# An antibody Fv against a HicA family toxin

The binder covers a patch of the target where arginine-rich loops meet a helix and the neighboring strands. That target is a type II toxin-antitoxin system HicA family toxin from Chloroflexota, possibly one domain of the full protein.

Target sequence: MPANIEIFNMPRRYTPREVERIVRRLGWEFSHQTGSHVIYTKPGFSHVVIPESRSQVRVGTLASVCRQLGVTRFEFDKIALEVL

Starting Fv, heavy chain (HC) and light chain (LC): VH: QVQLVQSGAEVKKPGASVKVSCKASGYDFDDYNISWVRQAPGQGIEWMGWIDPENGKTNYAQKVQGRVTMTTDRSTSTAYMDLRSLRSDDTAVYYCARVIDDDTGGERIYDGMDVWGQGTTVTVSS VL: DVVMTQSPLSLPVTLGQPASISCRSSQSLVTKGGDSILNWFQQRPGQSPRRLIYKGSNRDSGVPDRFSGSGSGTDFTLKISRVEAEDVGFYYCMQSYQVPYTFGGGTKVEIK

The two are predicted to dock like this:
């Protein structure tokens, strides 16, 4: 582990399945899948799209998932601690 | 803090090769593509290509296709750009920059270079 | 390839006055999601470029609010509401909508 405390705080990465668990915990339900993109829905809310093309969801894609969910990355990470 | 730190200046003769390094820190190296661009003295900025460090795939600009090789070493979070068969018009400052991508829509999009290296001056003269 | 055309090429400005830089793309930069994938960079003398604006109008963290981006599709504008001495340098637009990424020719901002 590097001696620099800032490196210690690097954001966690998630698999698509882990992202789906968090999305389900927030009340979205599986709707359908188009190719490698899994769509979740919740009445009154935006759809959430989770790509399965990579073993880990890239930070830019995760940022868009958070926007679709209406949560900050900090809130997303807190929920992950509860369900993963 | 996010940083891209490049190797030092190079002086080369025509026909030689140069390999510039770009060490990333402060973020997950696999989360971003690394683009390489260059800027000849007194001129604008030209994109050379990118590499995806997660899978090693590359995309090269046509002007440098066949003369450039981009690689990464994920264990050291370092990207490399190797330019061969150098000519005097390859004299430029070479930059690495990271590129974010987003794959939640009907098309994958790339937001441009949010963090840049400090640049590496390559001078090609006889 | 997407051609990016900037104007003006040279922009002498009086301190404290506004500056406006135009960038036009040869094709639409709008995604299906409605975003225009256009970036603005500042390059101070002797320094590497620094991103100011992404997606046409979003200011990067730490960029002063006197910088603003507007426009969509093919026509984009960078504005500096009150030019300061530290704003001297070159400004570039860049599309990252599709490879190869292409830059405008640059605008030199200088104090007259």
């Amino acid at each position: 582990m590097p001696a620099n405390i800032e490196i210690f705080n690097m954001p966690r990465r998630y698999t698509p399945r882990e992202v789906e668990r968090i999305v389900r915990r927030l009340g979205w339900e599986f709707s359908h899948q188009t190719g490698s993109h899994v769509i979740y829905t919740k009445p009154g809310f935006s759809h959430v799209v989770i790509p399965e093309s990579r073993s880990q969801v890239r930070v830019g894609t995760l940022a868009s998932v958070c926007r679709q969910l209406g949560v900050t990355r900090f809130e997303f990470d807190k929920i992950a601690l509860e369900v993963l | 803090q996010v940083q891209l730190v490049q190797s030092g200046a190079e002086v080369k003769k025509p026909g030689a090769s140069v390999k510039v390094s770009c060490k990333a820190s402060g973020y997950d190296f696999d989360d971003y593509n690394i683009s390489w661009v260059r800027q000849a003295p007194g001129q604008g900025i030209e994109w050379m290509g990118w590499i995806d460090p997660e899978n090693g795939k590359t995309n090269y600009a046509q002007k440098v296709q066949g003369r450039v090789t981009m690689t990464t070493d994920r264990s050291t979070s370092t990207a490399y750009m190797d330019l061969r068969s150098l000519r005097s018009d390859d004299t430029a400052v070479y930059y690495c920059a990271r590129v974010i991508d987003d794959d939640t829509g009907g098309e994958r999009i790339y937001d441009g270079m949010d963090v840049w290296g400090q640049g590496t001056t390559v001078t090609v003269s006889s | 390839d997407v051609v990016m055309t900037q104007s003006p090429l040279s922009l002498p400005v009086t301190l404290g006055q506004p500056a406006s830089i135009s960038c036009r793309s040869s094709q639409s930069l709008v995604t299906k999601g409605g975003d225009s994938i256009l970036n603005w960079f500042q390059q101070r003398p002797g320094q590497s470029p620094r991103r100011l604006i992404y997606k046409g109008s979003n200011r990067d963290s730490g960029v002063p609010d006197r910088f603003s981006g507007s426009g969509s599709g093919t026509d984009f504008t960078l504005k500096i509401s009150r030019v300061e001495a530290e704003d001297v340098g070159f400004y570039y637009c860049m599309q990252s909508y599709q490879v190869p990424y292409t830059f405008g020719g640059g605008t030199k901002v200088e104090i007259k």

Numbering runs sequentially along each chain, without an antibody scheme, and residues lacking an HC or LC label belong to the target. All structures, and the effect of every swap, come from computational prediction rather than measurement.

At the start, CDR-H1 faces Arg13, Arg58 and Val59, and CDR-H2 faces Arg54 and Arg58. CDR-H3 reaches from the helix at Thr61, Ser64 and Arg67 across to His37 and Pro51. Each trial modifies the current lead and is compared with it.

## CDR-H3 and its neighbors

The first trial, HC N33D/D102N/T104I, is computed to be unfavorable. HC Asp33 turns a hydrogen bond with Arg58 into a salt bridge, and HC Ile104 adds contact with Val49. However, neutral HC Asn102 gives up the salt bridge to Arg67, and backbone hydrogen bonds from CDR-H3 to Thr61 and His37 disappear. These losses may outweigh the gains.

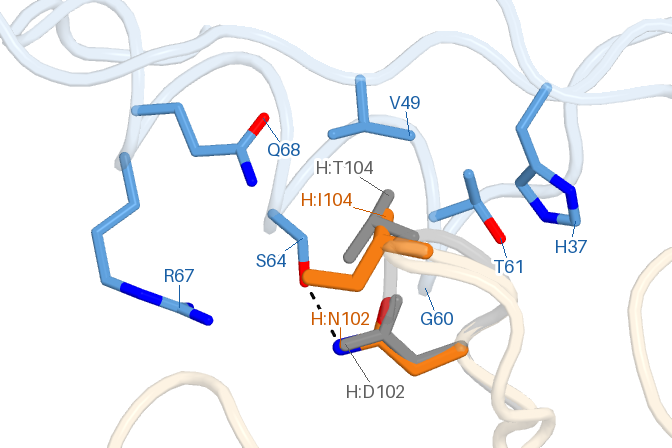
HC T104I/D102N near Val49, Ser64 and Arg67, with old side chains gray, new ones orange and target residues blue. These views use one predicted model apiece and draw its polar contacts as dashes; the text goes by what most predictions agree on, which may be fewer bonds.

HC I100P/R108E with LC Y97D/V99P is computed to be favorable and becomes the current lead. HC Arg108 sat close to Arg54, positive against positive, whereas HC Glu108 forms a salt bridge with it. Relieving that repulsion is a plausible benefit, though four swaps share the result. HC Pro100 gives up the isoleucine's packing against Val59 and Gly60, and neither LC position makes steady contact before or after.

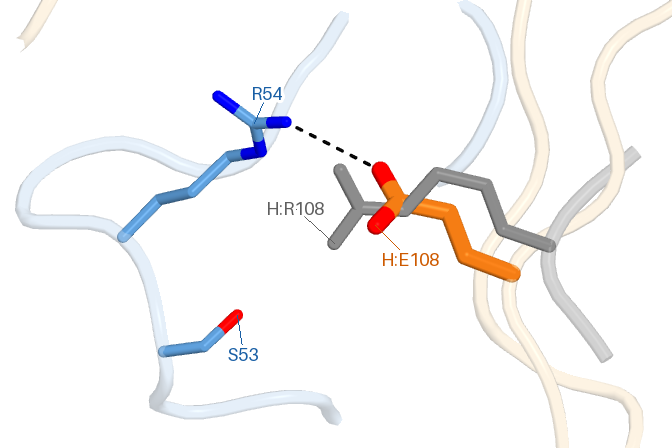
HC R108E beside Ser53 and Arg54.

## CDR-H1 and CDR-H2 against the arginines

For HC Y27D/D28I/D52E, the computed effect is unfavorable. HC Ile28 still rests against Arg13 but cannot pair with its charge, and HC 27 only grazes the target either way. HC Glu52 keeps its negative charge yet loses the aspartate's salt bridges to Arg54 and Arg58, which suggests that side-chain length matters here.

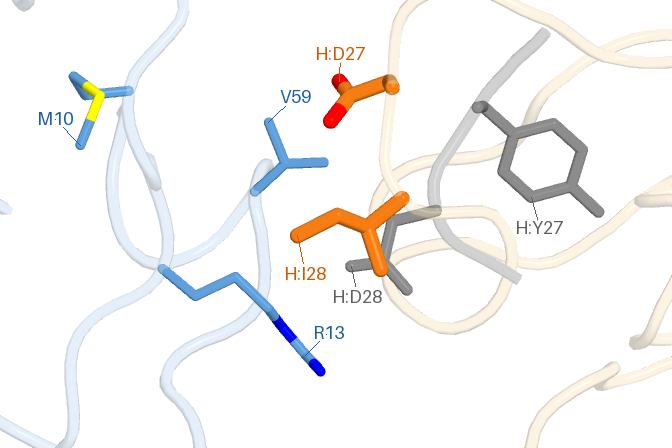
HC D28I/Y27D with Met10, Arg13 and Val59.

HC Y27D/D28Q/D31K/E54P is computed to be strongly unfavorable. The prediction no longer settles on a reliable complex, so only the old contacts offer clues. HC Asp28 and HC Asp31 paired with Arg13, and HC Glu54 with Arg54. Removing those acids while adding a lysine probably makes a poor match for this positive surface.

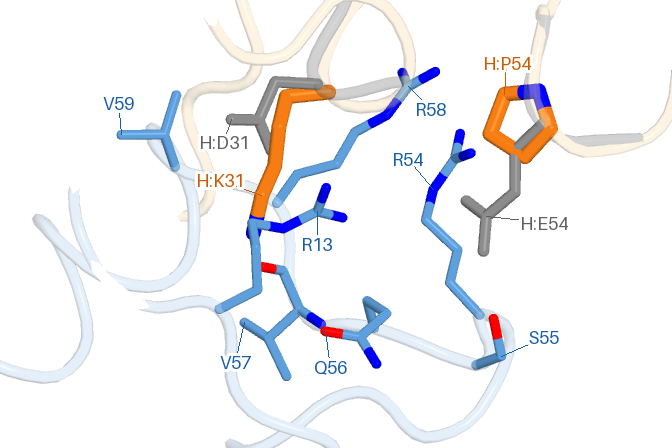
HC D31K/E54P laid onto the earlier design's pose, near Arg13, Arg54 and Arg58.

Next comes HC D28S/D31Y/D102Y, computed to be very unfavorable, with the binder's placement uncertain. Neither serine nor tyrosine can replace the salt bridges to Arg13. The bulky rings may also fit poorly where HC Asp31 hydrogen-bonded to Val59's backbone and HC Asp102 to Ser64.

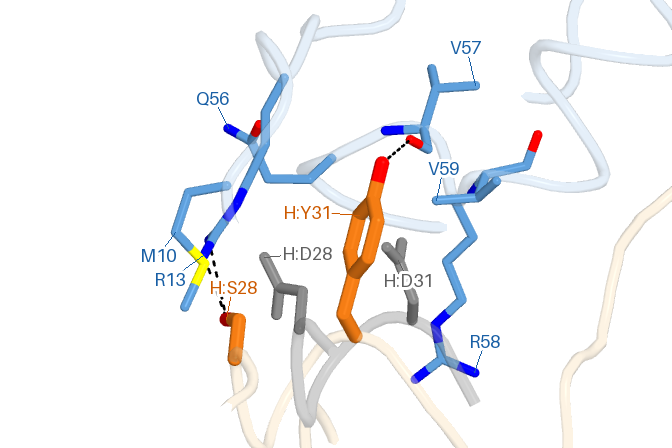
HC D31Y/D28S with Arg13, Arg58 and Val59.

## Along CDR-H3

The trial of HC N55D/E108L with LC Y101F is computed to be favorable, and all three swaps carry forward. HC Leu108 drops the salt bridge to Arg54, and none of the new residues touches the target steadily, so the contacts do not explain the gain. The bridge appears dispensable, and the earlier benefit at HC 108, if any, may have come from removing arginine.

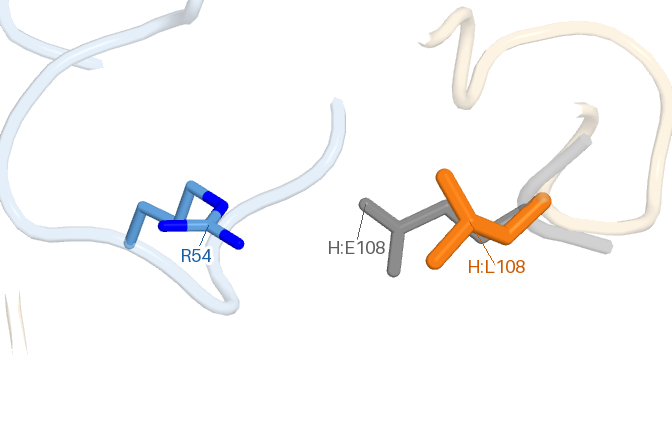
HC E108L beside Arg54.

HC T104G with LC D97L is computed to be favorable too, giving a new current lead. HC Thr104 lay against Thr61 and Ser64 and hydrogen-bonded to Gln68, while HC Gly104 reaches Gln68 through its backbone. HC Asp102 gains contact with Gly60, although HC Asp103 loses its backbone bond to His37. Glycine may let the loop settle against the helix, but LC Leu97 could contribute despite making no steady contact.

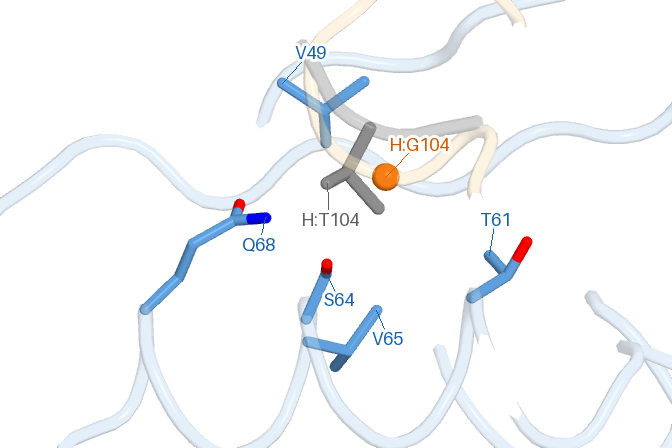
HC T104G near Thr61, Ser64 and Gln68.

With HC D31G/D103S/E107Q, the computed result is sharply unfavorable. HC Gly31 keeps its backbone bond to Arg58 but loses Arg13 and Val59. HC Asp103 hydrogen-bonded to His37 and Thr61 and nestled against Pro51, whereas the shorter serine only skims the surface. HC 107 stays peripheral, so the other two swaps are the likelier causes.

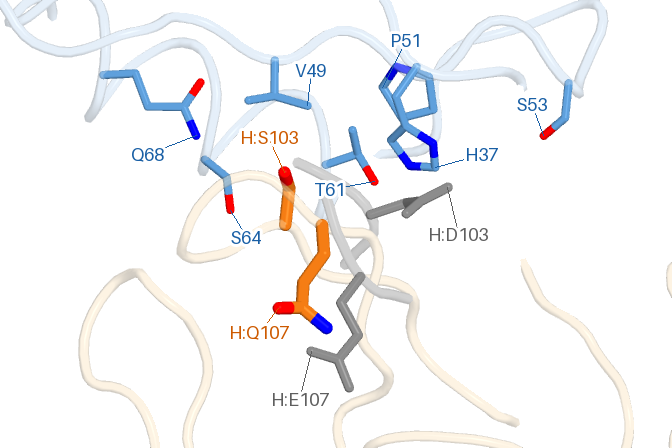
HC D103S/E107Q with His37, Pro51 and Thr61.

HC Y32N/D101Y/D103N is computed to be heavily unfavorable. No dependable arrangement emerges. The swaps remove the HC Tyr32 ring that lay on Val59, the HC Asp101 charge that paired with Arg58, and the HC Asp103 carboxylate beside His37. Asparagine preserves the shape at HC 103, but this trial cannot show whether that would suffice alone.

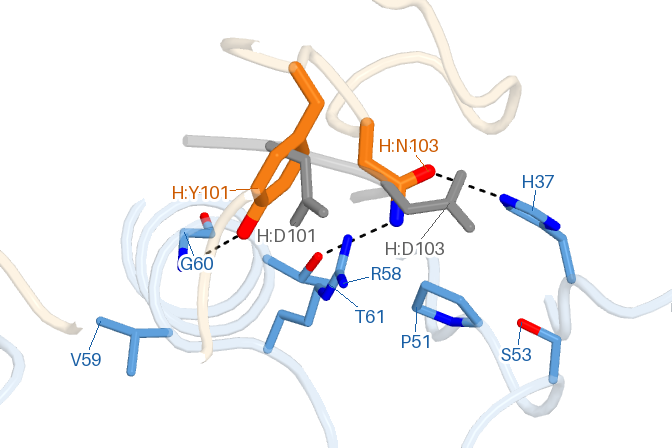
HC D103N/D101Y near His37, Arg58 and Thr61.

## Around Arg58, Val59 and the helix

The computed effect of HC D30G/D31E/Y32K/G104E is strongly unfavorable, and the docking becomes unreliable. HC Glu31 retains the charge but may be too long to reproduce the aspartate's bond to Val59's backbone. HC Lys32 replaces aromatic packing with a positive charge near the arginines. HC 30 and HC 104 both bonded through their backbones, whose preferred shapes can shift when glycine is added or removed.

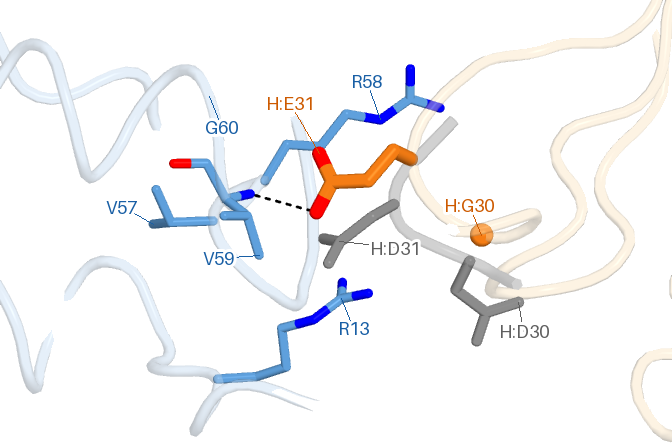
HC D31E/D30G with Arg13, Arg58 and Val59.

HC D52N/D101P/D102H/G105L is computed to be unfavorable by a wide margin. The modelled complex is too uncertain to read. The three replaced aspartates together paired with Arg54, Arg58 and Arg67, so lost charge complementarity is a likely cause. Proline and leucine may also restrict CDR-H3, where HC Gly105 only brushed Gln68.

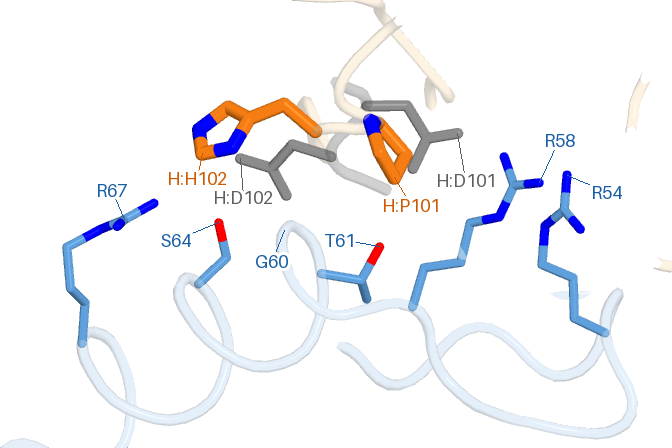
HC D102H/D101P laid onto the earlier design's pose, near Arg58, Ser64 and Arg67.

For HC G104Y/G106P/E107D, the computed outcome is very unfavorable. HC Tyr104 leans on Ser64 in place of the glycine's backbone bond to Gln68. HC 106 and HC 107 lose their faint contact with the strands, while HC Gly105 gains a backbone bond to His37. Replacing two glycines with a bulky ring and a rigid proline plausibly reshapes the loop.

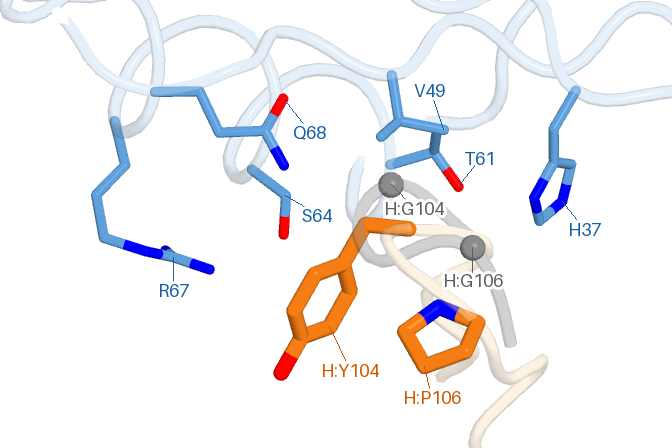
HC G104Y/G106P with His37, Ser64 and Gln68.

HC D31T/N33S/G106N is computed to be markedly unfavorable. Branched HC Thr31 loses the aspartate's bonds to Arg13, Arg58 and Val59. HC Ser33 seems too short to keep the hydrogen bond to Arg58, and HC Asn106 finds no steady partner. Elsewhere, HC Asp102 lets go of Arg67, and new salt bridges from HC Glu54 and HC Asp101 apparently fail to compensate.

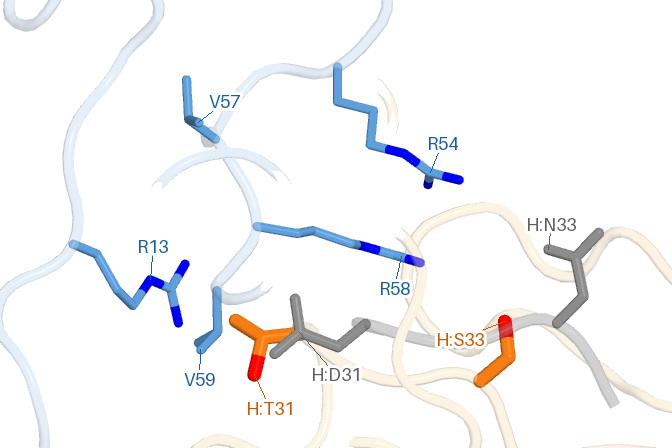
HC D31T/N33S with Arg13, Arg58 and Val59.

HC D31N/G106M is computed to be roughly neutral, so the current lead stays. HC Asn31 loses the salt bridge to Arg13 but keeps the hydrogen bonds to Arg58 and Val59, along with the packing on Val59. Aspartate-like shape may therefore matter more than charge here. Alternatively, HC Met106, which now lies against Thr34 and Val49, could be offsetting a loss.

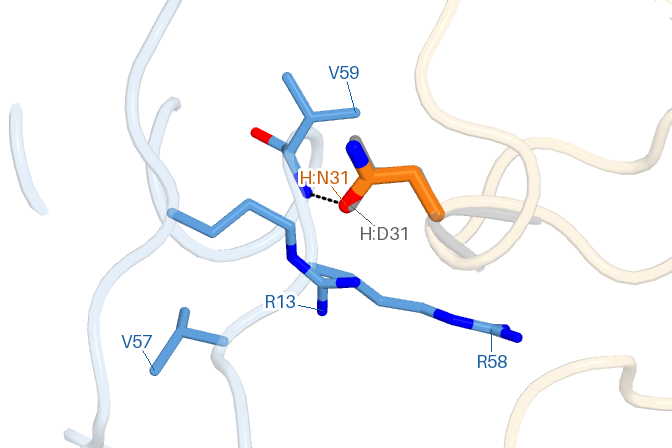
HC D31N with Arg13, Arg58 and Val59.

HC D28Q/D30N/D102L/G104S is computed to be strongly unfavorable, leaving no trustworthy binding geometry. HC Gln28 cannot form the salt bridge to Arg13, and HC Leu102 can neither pair with Arg67 nor hydrogen-bond to Ser64 through its side chain. Those losses are plausible causes, though the swaps at the backbone contacts, HC 30 and HC 104, may contribute.

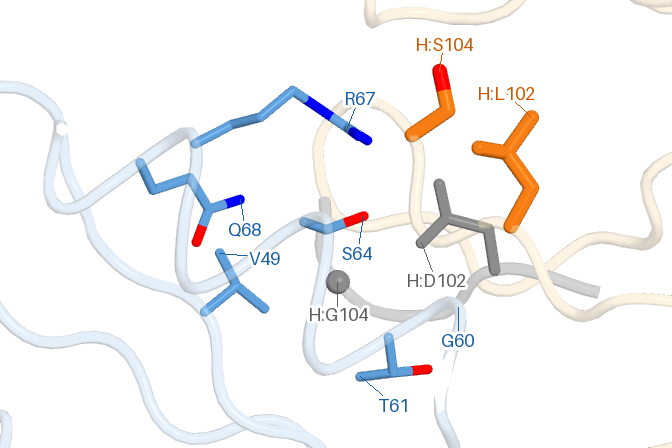
HC D102L/G104S with Ser64, Arg67 and Gln68.

## What this surface wants

The best design comes from the seventh trial and carries HC N55D/I100P/T104G/R108L and LC Y97L/V99P/Y101F. It is computed to be far more favorable than the start, with a confidently predicted interface.

Final sequence: VH: QVQLVQSGAEVKKPGASVKVSCKASGYDFDDYNISWVRQAPGQGIEWMGWIDPEDGKTNYAQKVQGRVTMTTDRSTSTAYMDLRSLRSDDTAVYYCARVPDDDGGGELIYDGMDVWGQGTTVTVSS VL: DVVMTQSPLSLPVTLGQPASISCRSSQSLVTKGGDSILNWFQQRPGQSPRRLIYKGSNRDSGVPDRFSGSGSGTDFTLKISRVEAEDVGFYYCMQSLQPPFTFGGGTKVEIK

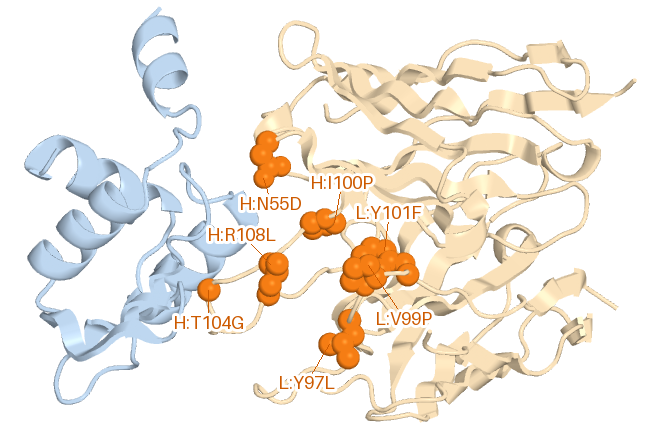
The whole final complex, with the target pale blue, the binder pale orange and side chains that differ from the start as orange spheres.

The predictions favor an acidic heavy chain matched to the target's arginines: HC Asp28 for Arg13, HC Asp52 and HC Glu54 for Arg54, HC Asp52 and HC Asp101 for Arg58, and HC Asp102 for Arg67. Since swaps came in groups, these preferences are inferences.

Shape appears to matter alongside charge. The predictions favor aspartate or possibly asparagine at HC 31, next to HC Tyr32 on Val59, with HC Asn33 and the HC 30 backbone bonding to Arg58. In CDR-H3, they favor HC Asp103 against His37, Pro51 and Thr61, and glycine at HC 104 beside Gln68. HC 108 needs no salt bridge, and the light chain makes no steady contact in the final model.

The predictions argue against placing positive side chains near the arginines, removing several acids at once, lengthening HC Asp31 or HC Asp52 to glutamate, and adding a side chain at HC 104.